Researcher: The target is acylphosphatase, with this sequence: MTSKRILHVIIHGRVQGVGFRAWTHHQAELHGLGGWVRNRRDGTVEAVFSGSDESIEAILKACRQGPRGAVVERIEPVEDAEGADPGSPFEVRATR

The starting binder is this nanobody: EVQLVESGGGLVQAGGSLRLSCVASGIIPSNAFLAWYRQPPGNERDWVATIFLGLTFYADSVKGRFTVSRDNAKNTLYLQMNSLEPEDTATYYCWDEDRKIWGQGTLVTVSS

With residues numbered sequentially along each chain, how does it sit?

Modeller: The predictions give it no reliable placement on the target. All structures and binding outcomes here are computed, not measured. Each mutant is compared with the parent, the best design so far.

Researcher: Take binder edits p.Phe33Pro in CDR1 and p.Phe57Lys in CDR2, where neither ring has a known partner. How would they change the predicted interaction?

Modeller: They would weaken it. The placement stays uncertain, and the cost of losing the two rings can't be assigned to either edit.

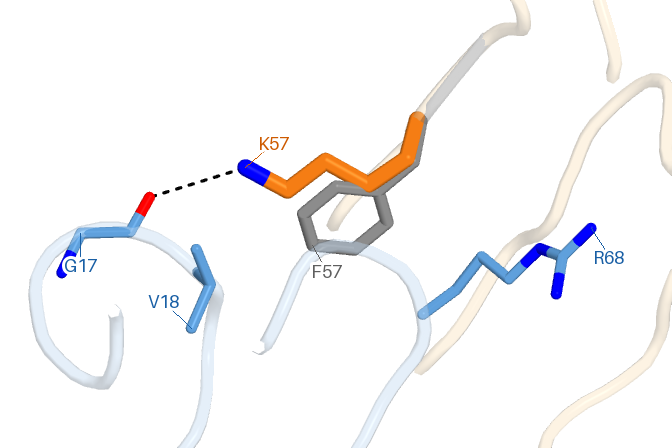
Here p.Phe57Lys appears with target Gly17, Val18 and Arg68, the old binder overlaid on the new pose, with the old side chain gray, the new orange and target residues blue. The close-ups each come from a single predicted structure, whose polar contacts are dashed; the text follows the consensus of the predictions, so the two can differ.

Researcher: Explain what p.Thr50Arg with p.Gly54Phe does to predicted binding. Both CDR2 sites lack defined contacts.

Modeller: It leaves predicted binding about unchanged. The bulkier side chains bring no settled pose, and the parent stays.

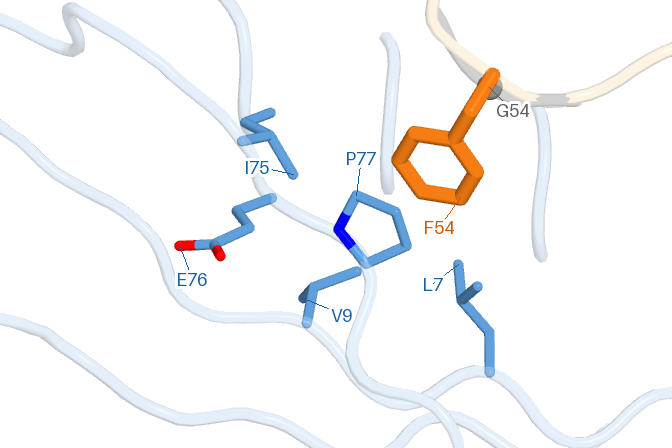
The p.Gly54Phe edit is shown with target Leu7, Val9 and Ile75 to Pro77, the old binder overlaid on the new pose.

Researcher: Back at binder Phe57, still unplaced, is p.Phe57Trp bad news for modelled binding?

Modeller: Yes, predicted binding suffers. A larger ring may be harder to accommodate, but there is no dependable pose to check that against.

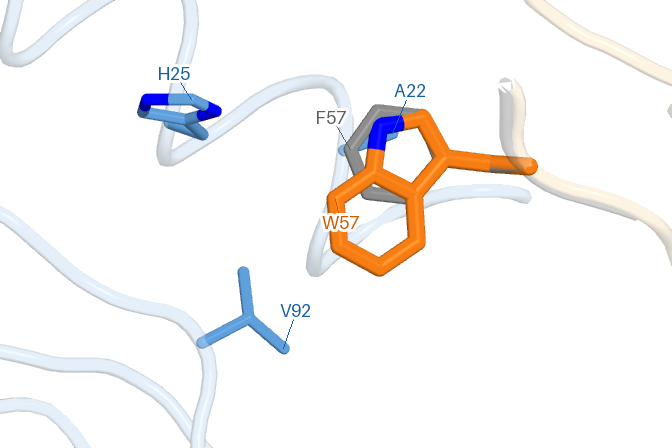
The p.Phe57Trp edit is shown with target Ala22, His25 and Val92, the old binder overlaid on the new pose.

Researcher: Binder Leu55 in CDR2 has no established partner either. Is predicted binding impaired by p.Leu55Asp?

Modeller: Yes, it's impaired in the model, and the pose remains unresolved. Perhaps a short, charged side chain is a poor substitute for leucine's hydrophobic bulk.

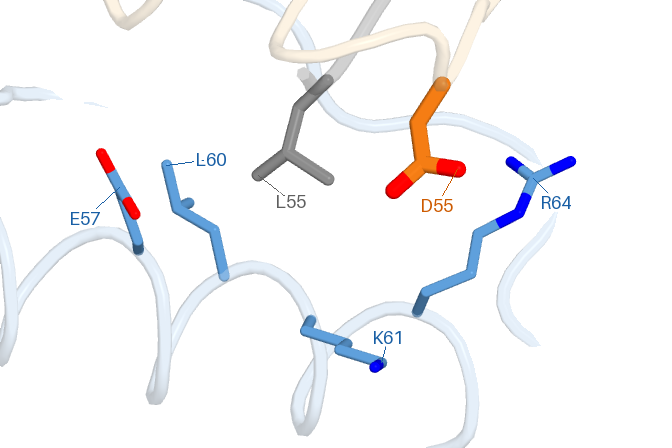
A close-up shows p.Leu55Asp with target Glu57, Leu60, Lys61 and Arg64.

Researcher: Now p.Phe52Leu and p.Leu53Glu in CDR2, plus p.Asp98Gln in CDR3, all without known contacts. What's the predicted effect?

Modeller: Negative. Shape and charge change together, and no trustworthy pose emerges to show which matters.

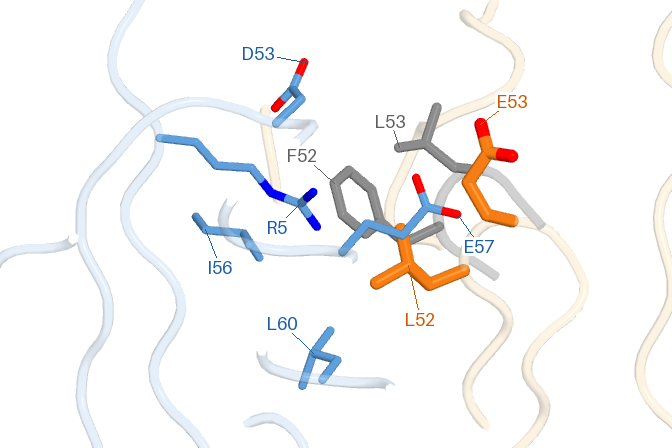
A close-up shows p.Phe52Leu and p.Leu53Glu with target Arg5, Asp53, Ile56, Glu57 and Leu60.

Researcher: Does a mutant combining p.Phe52Glu with CDR3 edits p.Trp95Leu and p.Asp98Glu retain less predicted affinity than the parent? These sites are also unplaced.

Modeller: Yes, it's expected to retain less. Losing two aromatic side chains could cost packing, but the edits are inseparable and the placement is still doubtful.

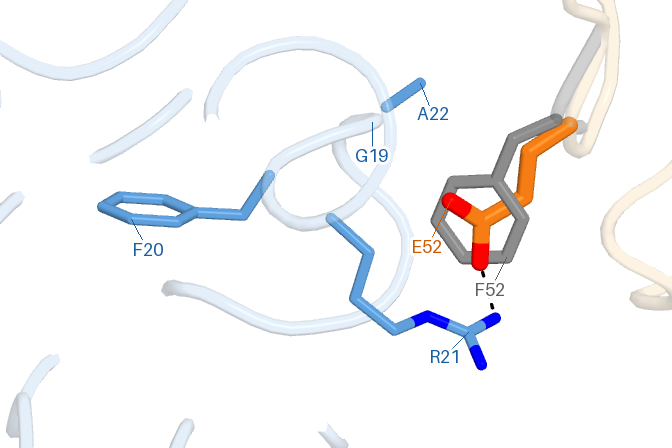
The p.Phe52Glu edit is shown with target Gly19 to Ala22, the old binder overlaid on the new pose.

Researcher: How would p.Phe33Arg, p.Leu55Ile and p.Asp98Gln together change the modelled interaction? They span all three CDRs, again without assigned partners.

Modeller: They would weaken it. With no reliable contacts to inspect, I can't single out a cause. The starting design remains the parent.

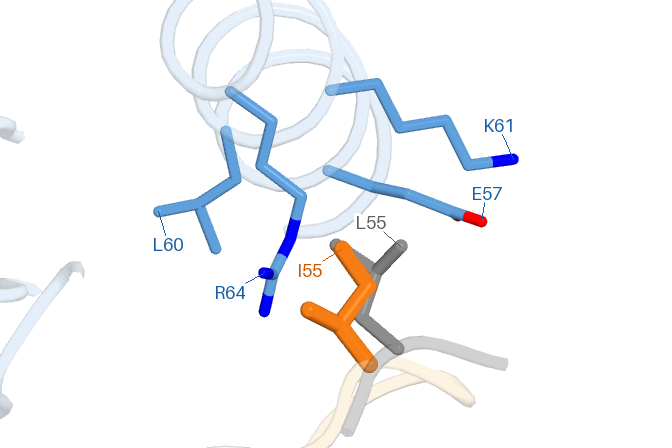
A close-up shows p.Leu55Ile with target Glu57, Leu60, Lys61 and Arg64.

Researcher: Binder Gly54 in CDR2 has no side chain and no defined contact. Explain what p.Gly54Ser does to predicted binding.

Modeller: It enhances predicted binding, and a credible pose appears. Binder Ser54 hydrogen-bonds to Glu57 on a target helix through both backbone and side chain. A small hydroxyl suits that carboxylate, and replacing glycine may also steady the loop. This mutant becomes the parent.

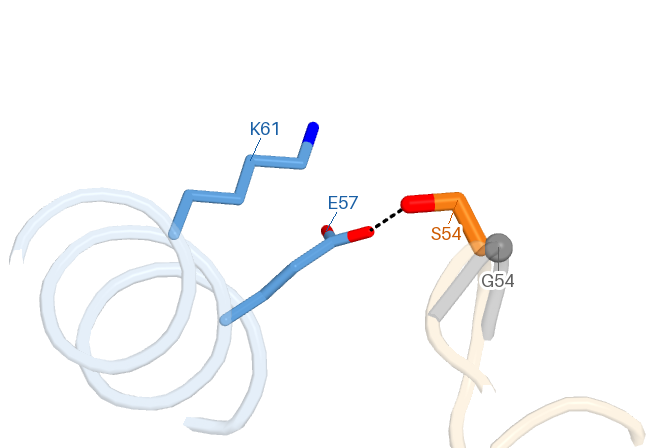
A close-up shows p.Gly54Ser with target Glu57 and Lys61.

Researcher: In that pose, binder Leu53 rests against target Asp53 and Glu57. Is p.Leu53Ala bad news for modelled binding?

Modeller: Yes, predicted binding suffers badly, and the pose becomes uncertain again. Alanine is probably too short to cover that stretch of helix.

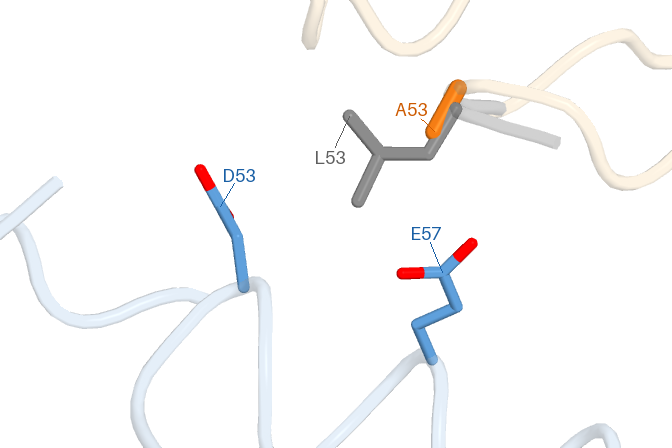
The p.Leu53Ala mutant is overlaid on the parent's pose, with target Asp53 and Glu57.

Researcher: Binder Leu55 lies against target Glu57, Leu60 and Lys61. Is predicted binding impaired by p.Leu55Gly?

Modeller: Yes, severely in the model, with no settled placement left. Glycine removes the side chain that meets target Leu60 and the carbon stems of its charged neighbours. Together with the aspartate result, that suggests a need for hydrophobic bulk.

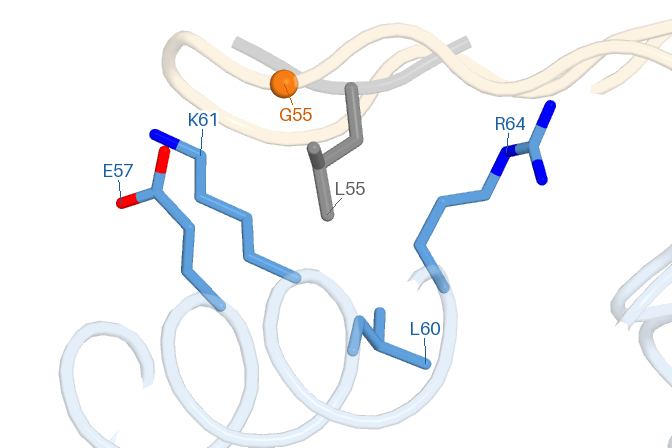
A close-up shows p.Leu55Gly with target Glu57, Leu60, Lys61 and Arg64.

Researcher: Binder Phe57 touches target Leu60 on the helix and Ile75 on a strand. What's the predicted effect of p.Phe57Leu?

Modeller: Positive, so it joins the parent. Binder Leu57 meets target Pro77 instead. Binder Ser54 gains a hydrogen bond to target Lys61, and binder Leu55 trades target Glu57 and Lys61 for Arg64, while binder Thr56 loses its backbone hydrogen bond to Arg64. A smaller hydrophobic side chain may let the loop settle better, which fits tryptophan's earlier setback.

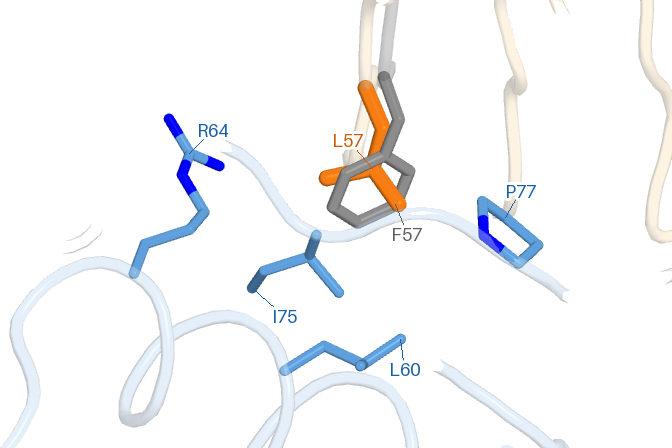
A close-up shows p.Phe57Leu with target Leu60, Arg64, Ile75 and Pro77.

Researcher: Binder Phe52 contacts target Arg5, Asp53 and Glu57. Does the p.Phe52Arg mutant retain less predicted affinity than the parent?

Modeller: Yes, it's expected to retain far less, and the pose is no longer dependable. Despite the nearby acids, arginine may lack the ring's packing shape, and it could be repelled by target Arg5.

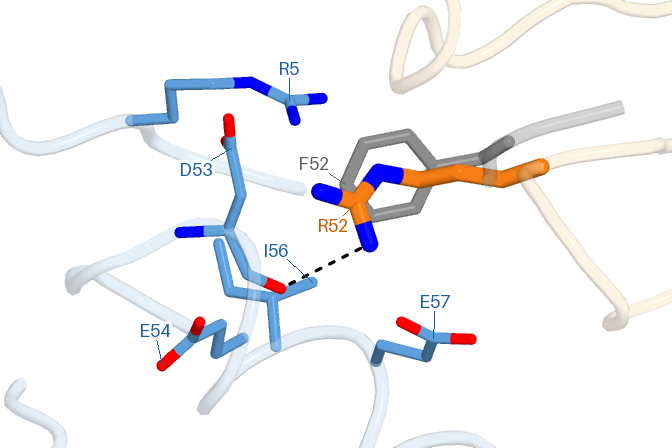
A close-up shows p.Phe52Arg with target Arg5, Asp53, Glu54, Ile56 and Glu57.

Researcher: Binder Tyr58 in CDR2 grazes target Arg74, and binder Glu97 in CDR3 brushes target Glu79 and Ala81. How would p.Tyr58Phe with p.Glu97Leu change the predicted interaction?

Modeller: They would strengthen it, and both are kept. Binder Phe58 just reaches target Glu73, while binder Leu97 lightly touches target Leu7, Val78 and Glu79. Removing an acid beside Glu79 may ease repulsion, though neither edit is isolated.

In the binder's framework, Tyr37 gains a hydrogen bond to the backbone of target Pro77, and Trp47 meets target Arg74. Binder Leu55 regains target Lys61, but binder Thr50 leaves Pro77 and binder Asp60 loses its salt bridge with Arg74.

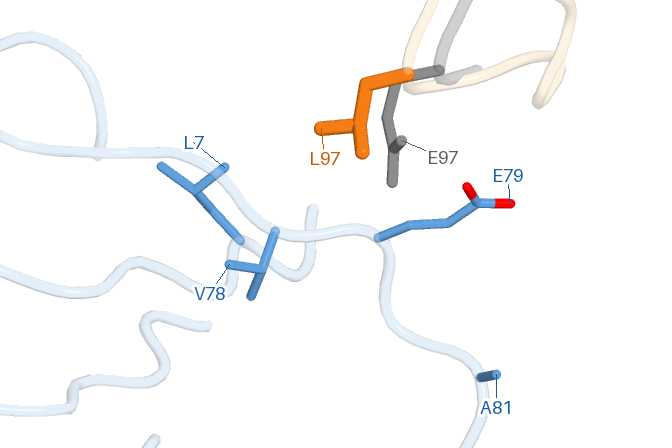
A close-up shows p.Glu97Leu with target Leu7, Val78, Glu79 and Ala81.

Researcher: Binder Leu53 still lies on target Asp53 and Glu57. Explain what p.Leu53Arg does to predicted binding.

Modeller: It leaves predicted binding about unchanged, so the parent stays. Arginine keeps that packing and adds a salt bridge to target Glu57. Binder Tyr37 gains a hydrogen bond to target Glu76 and binder Lys100 reaches target Glu79, but binder Ser54 loses its bond to target Lys61. These changes may offset each other, and an exposed salt bridge often adds little.

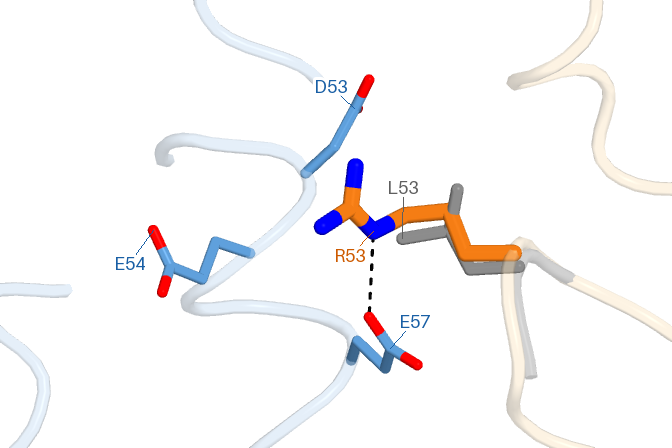
A close-up shows p.Leu53Arg with target Asp53, Glu54 and Glu57.

Researcher: Now combine p.Ala32Ser, p.Leu53Arg and p.Asp98Glu. Binder Ala32 in CDR1 has no steady partner, Leu53 sits as before, and Asp98 forms a salt bridge with target Arg5. Is that bad news for modelled binding?

Modeller: No, good news: predicted binding rises, and all three enter the parent. Binder Ser32 still has no steady contact, Arg53 pairs with target Glu57, and Glu98 keeps the bridge to target Arg5. Binder Phe33 takes over from Phe52 against Arg5, binder Thr50 returns to target Pro77, and binder Tyr37 switches from Pro77 to Glu76. The bond from binder Ser54 to target Lys61 goes.

Since arginine alone is neutral, the gain presumably involves one or both other edits. Glutamate's longer reach might help, but the contacts don't settle it.

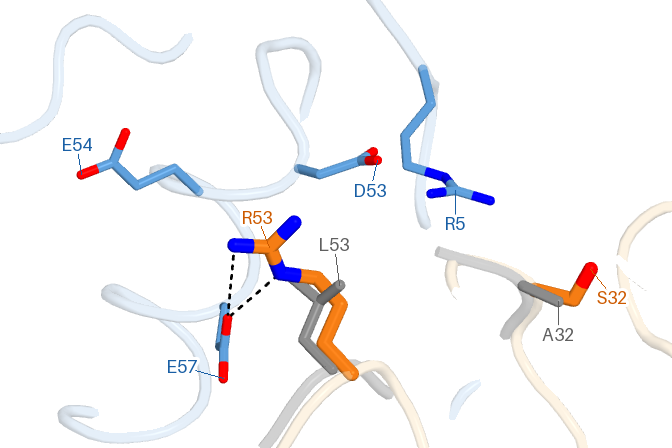
A close-up shows p.Leu53Arg and p.Ala32Ser with target Arg5, Asp53, Glu54 and Glu57.

Researcher: Binder Arg53 now lies against target Asp53 and Glu57, with that salt bridge. Is predicted binding impaired by p.Arg53Met?

Modeller: Yes, greatly in the model. Methionine touches target Asp53, Glu54 and Glu57 but makes no bridge. Binder Phe52 regains target Arg5, while binder Tyr37, Leu57 and Leu97 lose target Glu76, Pro77 and Val78, respectively. Leucine matches arginine earlier without a bridge, so charge alone is an incomplete explanation. The loosening along the target's strand and loop may matter too.

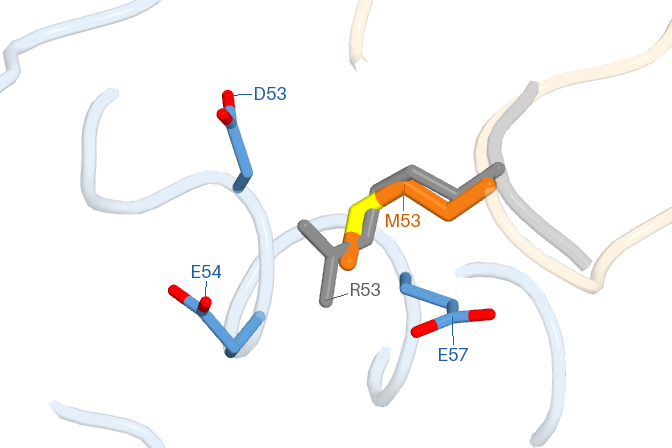
A close-up shows p.Arg53Met with target Asp53, Glu54 and Glu57.

Researcher: Which design is best overall?

Modeller: The one carrying p.Ala32Ser, p.Leu53Arg, p.Gly54Ser, p.Phe57Leu, p.Tyr58Phe, p.Glu97Leu and p.Asp98Glu. It is predicted to bind far better than the start, with a confidently modelled interface.

Its sequence is: EVQLVESGGGLVQAGGSLRLSCVASGIIPSNSFLAWYRQPPGNERDWVATIFRSLTLFADSVKGRFTVSRDNAKNTLYLQMNSLEPEDTATYYCWDLERKIWGQGTLVTVSS

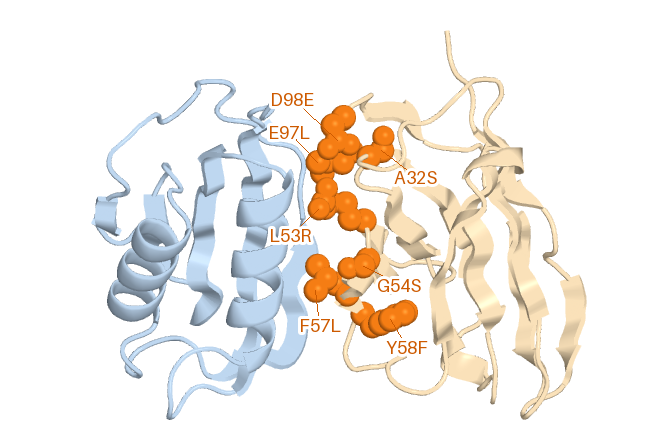
The whole final complex shows the target in pale blue, the binder in pale orange and side chains that differ from the start as orange spheres.

Researcher: What does this target want from a binder?

Modeller: The predictions favor a CDR2 fitted to the target helix running from Asp53 to Arg64. That means phenylalanine at binder position 52, leucine or arginine at 53, and a small serine at 54 to hydrogen-bond with target Glu57. Binder Leu55 supplies hydrophobic bulk against target Leu60, Lys61 and Arg64, and the moderately sized Leu57 reaches target Ile75 and Pro77.

On the neighbouring strands and loop, the favored design sets binder Phe33 against target Arg5, Leu7 and Pro77, Trp47 along target Arg74 to Pro77, and Leu97 beside target Val78. Binder Asp46, Glu98 and Lys100 pair with target Arg74, Arg5 and Glu79, respectively, though none of these contacts is tested alone.

The predictions argue against arginine at binder position 52, alanine or methionine at 53, glycine or aspartate at 55, and tryptophan at 57. They favor preserving close packing on this charged surface, where an added salt bridge need not bring a gain.